Mutations in a nanobody designed against a Chryseobacterium T9SS domain protein

The target was the T9SS C-terminal target domain-containing protein of Chryseobacterium nematophagum, possibly just one domain of it, with this sequence: MCSASINVLGLHDIAGVKNDIVDIFPTPTKDLITILSNENLKSYNIFDESGKMVLSFFFKGNKKEIDLSILKPGDYIIMIETETKTINKKIIKQ

The starting binder was a nanobody (VHH) of 122 residues: QVQLVESGGGLVQPGGSLRLSCAASGFTFSTNLGGWYRQAPGKQRELVARFFNDGRTLYADSVKGRFTISGDNAKNTVYLQMNSLKPEDTAVYYCNANELRRGSFFDFKEYWGQGTQVTVSS

Predicted structure:
């Protein structure tokens, strides 16, 4: 019997790949990234390598497209606040 | 080595106030991020408030207007002022910190305190 939801609802399943409740893609990117989440998002905050916050947005929802075209090419970290977690991921802007 | 020590929890009647403190060592709030989470029995831990390094703040909807996060850089301490407390605010409150690391590793490193109990009951 399919007792386990193998989709987004099974975040802690045995694969371990689904431990993240937030997915961010694509990286590398030239312009756009997408945030997808299983729970409500509260904010995203993007930091450059000097630690300066260069983009920030407070919102509600499970999906957000972000236009990075104004950012210089380089490495960035996006910090995502959800209702339950803070998730940090690296972004490569081309 | 980073330590975060919470204090200020306790038992309070509905409508009362408490101020939680989170003192840090091995970590500096003025150049990094501080915050508060809480966890009630049988529930997932939830974000209460976040203090960003540009001075912006974020609150859970359930606490907006009642709770205020602030910092004191001289004491390397982050505070959560909790007013108009309700029984629903009963939880263990955890200090959360995110250190931006640079150089060979460009990432955030997350730290947690051990928690302080807040109980709101008549």
């Amino acid at each position: 019997m399919c007792s386990a939801s193998i989709n987004v609802l099974g975040l802690h399943d045995i694969a371990g790949v689904k431990n993240d409740i937030v997915d961010i893609f694509p990286t590398p990117t030239k312009d756009l990234i997408t945030i997808l989440s299983n729970e409500n998002l509260k904010s995203y905050n993007i930091f450059d390598e000097s630690g300066k916050m260069v983009l920030s947005f407070f919102f509600k929802g499970n999906k957000k497209e972000i236009d990075l075209s104004i950012l210089k090419p380089g490495d960035y970290i996006i910090m995502i606040e959800t209702e339950t977690k803070t998730i940090n991921k690296k972004i490569i802007k081309q | 080595q980073v330590q975060l020590v919470e204090s200020g929890g306790g038992l309070v009647q509905p409508g009362g106030s408490l101020r939680l403190s989170c003192a840090a060592s091995g970590f500096t709030f003025s150049t990094n991020l501080g915050g508060w989470y809480r966890q009630a029995p049988g529930k997932q831990r939830e974000l209460v408030a976040r203090f960003f390094n540009d001075g912006r703040t974020l609150y859970a909807d359930s606490v907006k207007g009642r709770f205020t996060i602030s910092g004191d850089n001289a004491k390397n301490t982050v505070y959560l002022q909790m007013n108009s407390l309700k029984p629903e605010d009963t939880a263990v409150y955890y200090c959360n910190a995110n250190e931006l690391r640079r150089g060979s590793f460009f990432d955030f490193k997350e730290y947690w305190g051990q928690g302080t109990q807040v109980t709101v009951s008549s």

Residues were numbered sequentially along each chain, without an antibody numbering scheme. All structures, and all verdicts on whether binding rose, fell or held, were computed rather than measured.

The site consisted mostly of target strands. They presented a hydrophobic patch of F47, I77 and M79, bordered by polar N45, E81, T86 and N88. To one side lay target F58, S43, S56 and K42, while loops supplied D48 to G51, M53, K60, E83 and T84.

In the starting model, the binder covered the hydrophobic patch with L33 of CDR1 and with N98, F106 and F108 of CDR3. Its CDR2 lay across target M53, F58 and E81. The framework took part too: binder Y37 hydrogen-bonded to target T86, binder L47 made a backbone hydrogen bond with target E83, and binder D61 formed salt bridges with target K42 and K60. Each mutation was made in the running best, which at first was this starting design.

Round 1 tested E110->V in CDR3, and the result was a large predicted loss. The glutamate had only grazed target T86, yet with valine the nanobody could no longer be placed reliably on the target. So slight a contact did not explain the result, and an effect on the shape or charge of CDR3 was only a possibility.

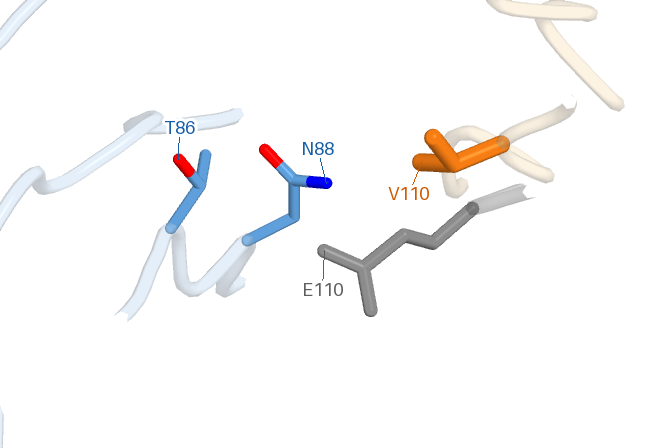
Binder E110->V near target T86 and N88, with the old side chain in gray, the new one in orange and target residues in blue. The close-ups each come from a single predicted structure, whose polar contacts are dashed; the text counts only contacts that most of the models share.

In round 2, N98->E in CDR3 was predicted to be strongly deleterious. The asparagine had rested against target M79 and hydrogen-bonded to target N88, whereas the glutamate variant had no dependable binding mode. A carboxylate beside a methionine may have been costly to bury, and it also lacked the hydrogen-bond donor that the amide had offered.

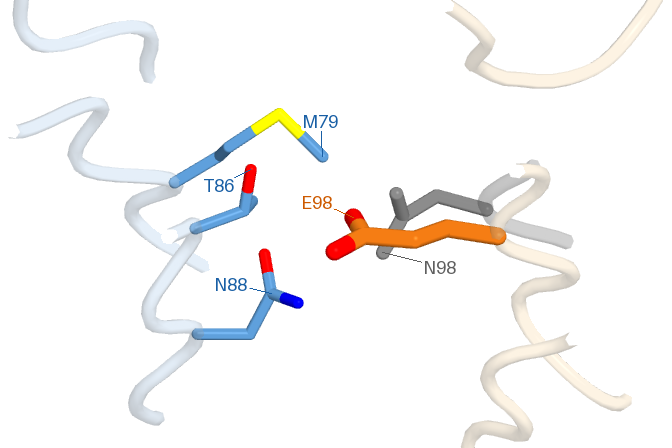
Binder N98->E with target M79, T86 and N88, the variant superimposed on the earlier design's pose.

Round 3 introduced N96->H at the base of CDR3, which was expected to reduce affinity sharply. The asparagine had made no persistent contact with the target, but histidine left the whole complex uncertain. No lost contact accounted for this, although the bulkier ring might have crowded neighbouring binder side chains.

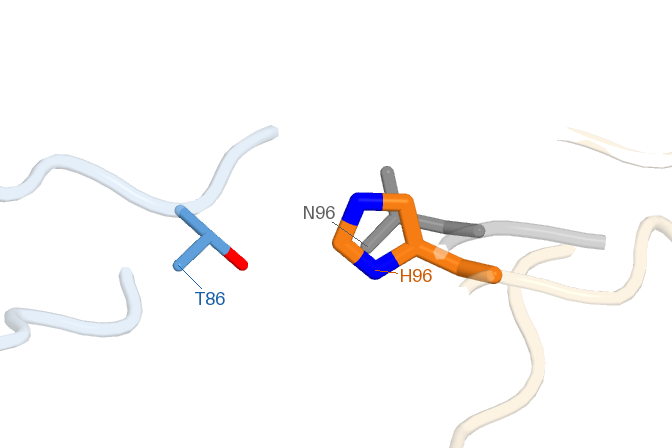
Binder N96->H, shown with target T86.

The mutation in round 4, R50->L in CDR2, was far inferior by the score. The arginine had lain against target E81, formed a salt bridge with it and hydrogen-bonded to target T86. Leucine could supply neither polar interaction, and no convincing complex emerged. The likely cost was leaving an acidic target residue at the interface without its positive partner.

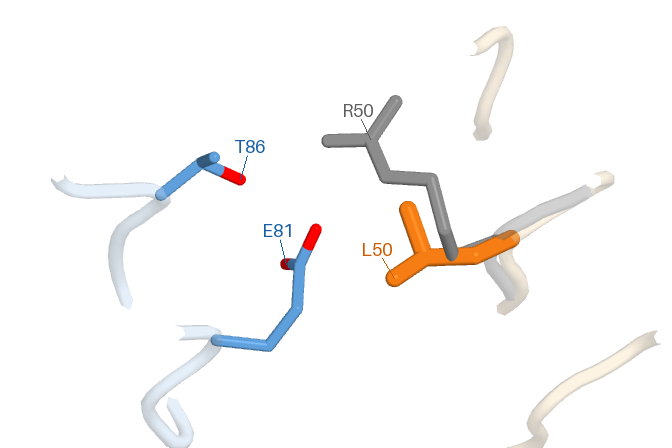
Binder R50->L with target E81 and T86, the variant overlaid on the earlier design's pose.

Round 5 took R56->I, also in CDR2, and binding was predicted to weaken greatly. The arginine had hydrogen-bonded to target S56, and with isoleucine the binder's position became unreliable. A short, branched hydrocarbon could not replace that bond, which suggested that this part of the site favored a long polar side chain.

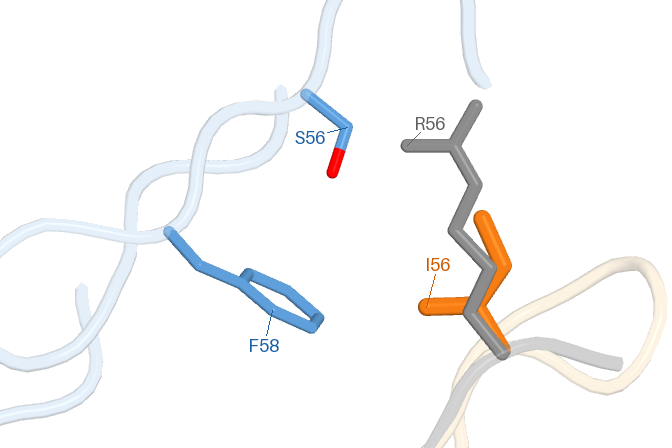
Binder R56->I with target S56 and F58, the variant placed on the earlier design's pose.

In round 6, D107->G in CDR3 was predicted to be neutral. Aspartate and glycine alike only brushed target I77, and binder L100 picked up a contact with target F47 without any evident net benefit. The aspartate side chain therefore seemed dispensable, even though it sat between two phenylalanines that engaged the target. The mutation was not kept.

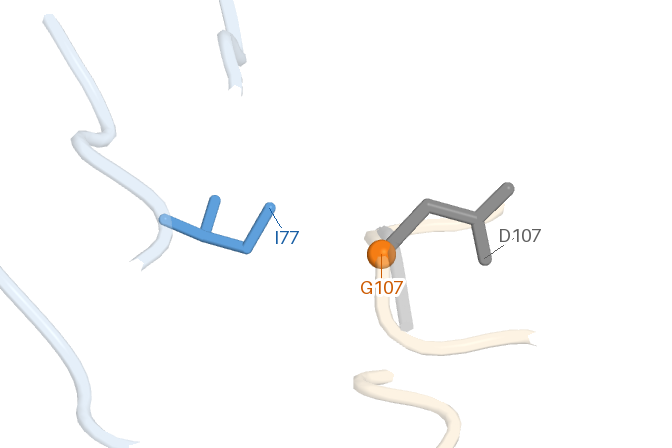
Binder D107->G beside target I77.

Round 7 made L58->V in CDR2 and gave a predicted loss, though a less severe one than the earlier losses. The leucine had fitted against target K42, F58 and E81, while the valine variant had no well-defined placement. Valine retained the hydrophobic character but was a carbon shorter and branched closer to the backbone, so it probably could not fill the same space.

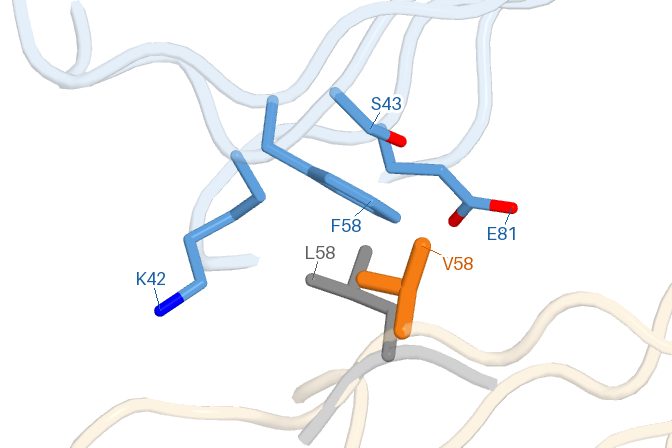
Binder L58->V among target K42, S43, F58 and E81.

Round 8 tried R50->A, which was expected to reduce affinity greatly. The arginine's salt bridge to target E81 and hydrogen bond to target T86 were again forfeited, and the model did not settle on a complex. Since a small nonpolar residue and a large one had both fared badly, missing arginine chemistry was a better explanation than any clash from leucine.

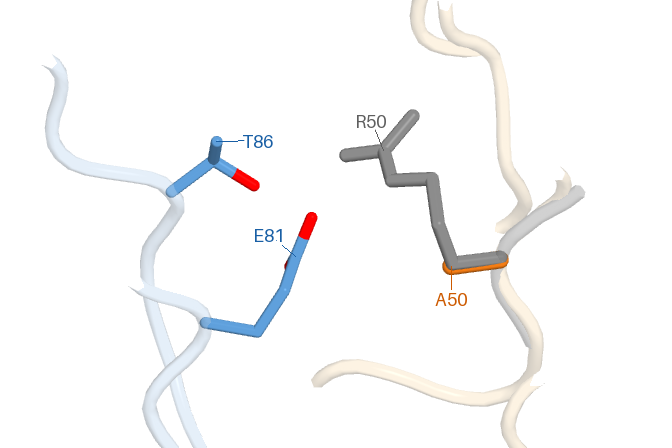
Binder R50->A with target E81 and T86, the variant superimposed on the earlier design's pose.

In round 9, F106->Y in CDR3 was predicted to be highly deleterious. The phenylalanine had nestled between target D48 and E49 on one side and target D75, Y76 and I77 on the other. Adding just a hydroxyl left the docking in doubt. The niche may have had no room for the oxygen, or no suitably placed partner to compensate for taking it out of water.

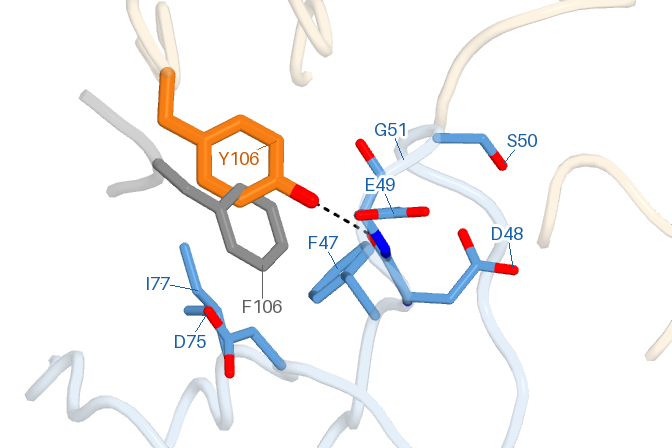
Binder F106->Y with target F47, D48, E49, S50, G51, D75 and I77.

Round 10 brought R102->N in CDR3, with a large predicted loss. The arginine had leaned on target S50 and hydrogen-bonded to its backbone, but no trustworthy arrangement was found with asparagine. Because an amide can also donate hydrogen bonds, the missing property was plausibly reach, or positive charge near a target loop carrying D48 and E49.

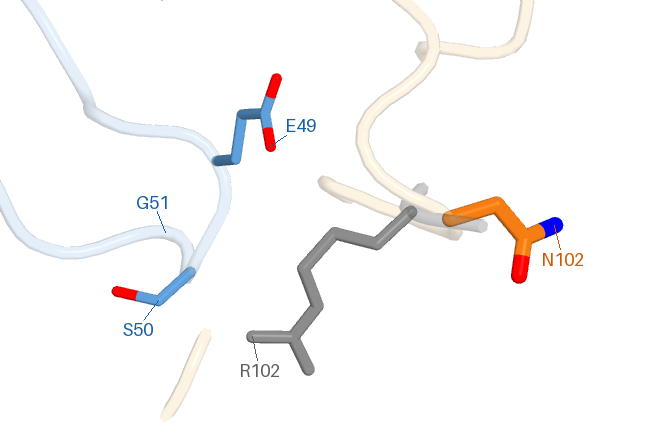
Binder R102->N beside target E49, S50 and G51.

In round 11, N53->Q in CDR2 was expected to leave affinity about unchanged. The asparagine's hydrogen bond to the backbone of target G51 disappeared, and glutamine found no lasting contact of its own, while binder R50 gained packing against target M79. Either the bond had been worth little or the new packing offset its loss. The starting design remained the running best.

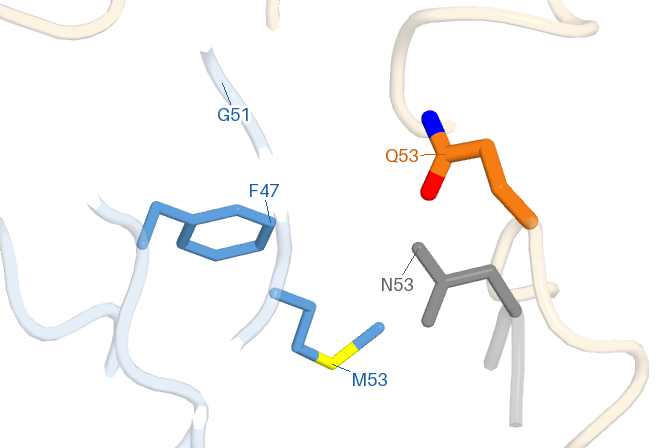
Binder N53->Q with target F47, G51 and M53.

Round 12 tested F106->K, and it was predicted to weaken binding severely. Lysine might have seemed a match for target D48, E49 and D75, but the ring it replaced had packed against those residues and against target Y76 and I77, and the variant could not be docked with confidence. Together with the tyrosine result, this suggested that the niche favored a snug nonpolar ring despite its acidic rim.

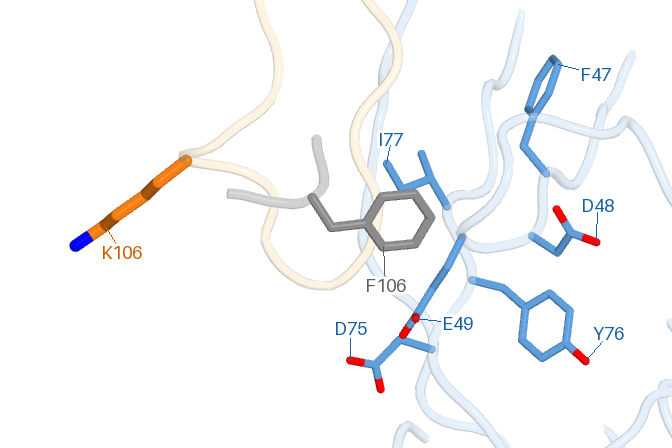
Binder F106->K with target F47, D48, E49, D75, Y76 and I77, the variant overlaid on the earlier design's pose.

Round 13 made N98->Q, which was predicted to be beneficial. Glutamine preserved the packing against target M79 and the hydrogen bond to target N88, and it also reached target T86. The extra methylene apparently improved the fit while keeping the amide in play. Glutamate, of nearly the same size, had been a large predicted loss, so added length seemed useful only with a neutral end group. This variant became the running best.

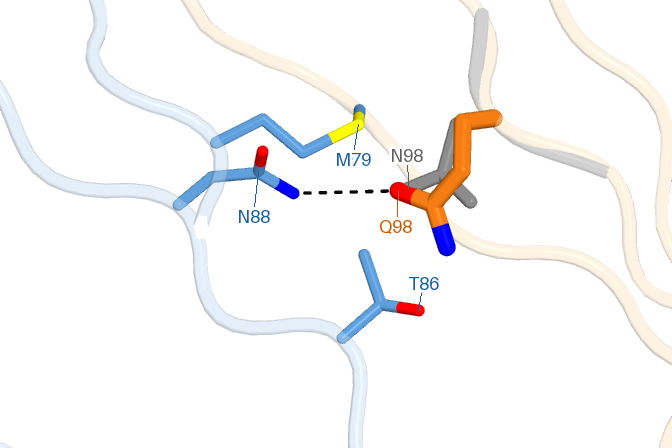
Binder N98->Q with target M79, T86 and N88.

In round 14, F52->Y in CDR2 was added to the design carrying Q98 and was expected to enhance affinity. The ring still lay against target N45, M53 and F58, and the tyrosine now hydrogen-bonded to target S43 and N45. The gain probably came from adding polar interactions at no cost to the packing. The same substitution had been very unfavorable at binder position 106, so the value of a hydroxyl appeared to depend on what surrounded the tip of the ring. Y52 was carried forward with Q98.

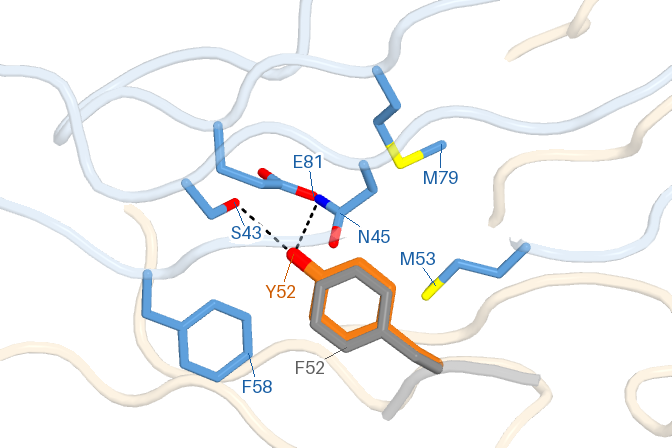
Binder F52->Y among target S43, N45, M53, F58, M79 and E81.

Round 15 introduced T57->R in CDR2, which was level with the running best by the score. Both side chains had only a glancing contact with target F58, and a new hydrogen bond from binder R56 to the backbone of target S56 brought no clear advantage. Binder position 57 probably pointed mostly away from the target, and the threonine was retained.

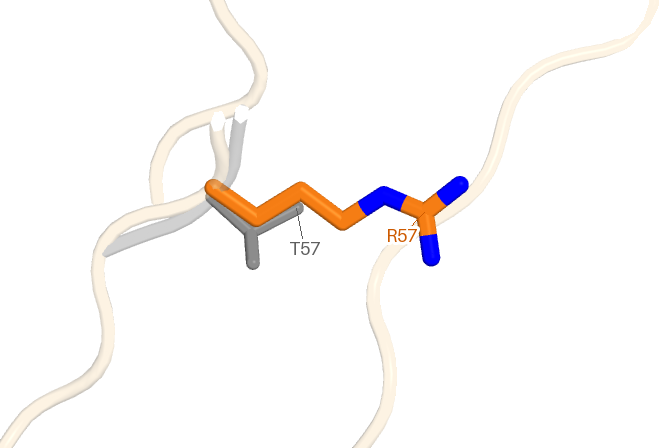
Binder T57->R, with no target residue near enough to be drawn.

In round 16, Y52->I produced a large predicted loss against the running best. Isoleucine had no hydroxyl for target S43 and N45 and no flat ring to lay against target M53 and F58, and the binding mode became uncertain. Since phenylalanine had supported the complex without a hydroxyl, the aromatic ring itself seemed important. The tyrosine stayed.

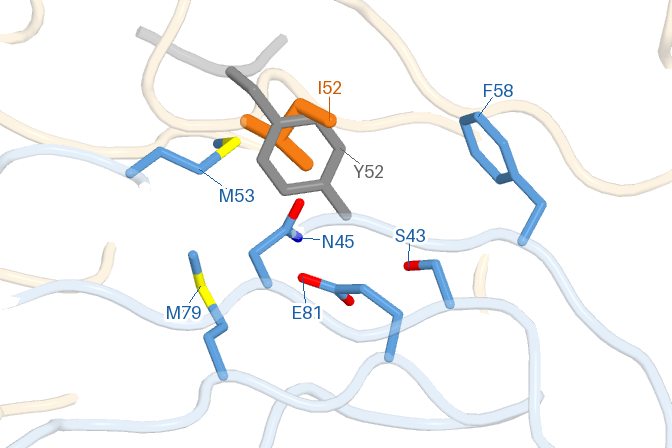
Binder Y52->I among target S43, N45, M53, F58, M79 and E81.

The best design overall was F52->Y + N98->Q, which was far superior to the start by the score and had a confidently predicted interface. Its sequence was: QVQLVESGGGLVQPGGSLRLSCAASGFTFSTNLGGWYRQAPGKQRELVARFYNDGRTLYADSVKGRFTISGDNAKNTVYLQMNSLKPEDTAVYYCNAQELRRGSFFDFKEYWGQGTQVTVSS

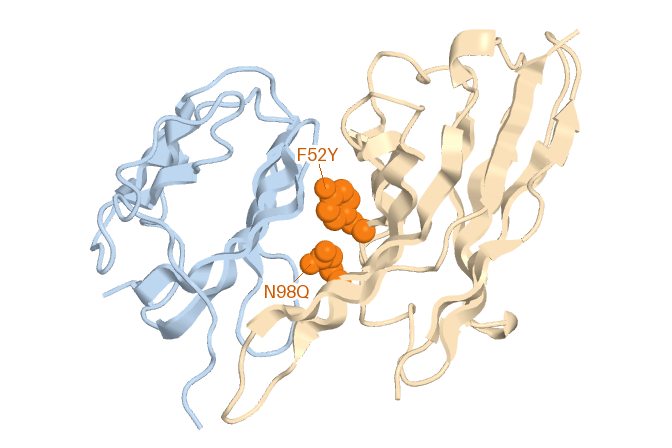
The whole final complex, with the target in pale blue, the binder in pale orange and the mutated side chains Y52 and Q98 as orange spheres.

Taken together, the predictions favored a binder that covered the target's hydrophobic patch and met the polar residues around it with side chains of the right reach. At binder position 52 they favored tyrosine, with a ring for target M53 and F58 and a hydroxyl for target S43 and N45. At binder position 98 they favored glutamine, a neutral amide spanning target M79, T86 and N88. They also favored keeping binder R50 opposite target E81, binder F106 in the niche beside target I77, binder L58 against target F58, and binder R56 and R102 within reach of target S56 and S50, respectively. Binder L33, Y37, L47, D61 and F108 contributed to the modelled interface as well, but their preferences went untested.

The predictions argued against replacing those binder arginines with shorter side chains, placing an acid at 98, giving up the ring at 52, shortening L58, or putting a hydroxyl or positive charge at 106. They also disfavored N96->H and E110->V, so having little contact with the target did not make a position safe to mutate. The mutations tried at binder positions 53, 57 and 107 were tolerated but offered no clear benefit. Both predicted gains came from small extensions that kept a residue's existing contacts and added new ones close by.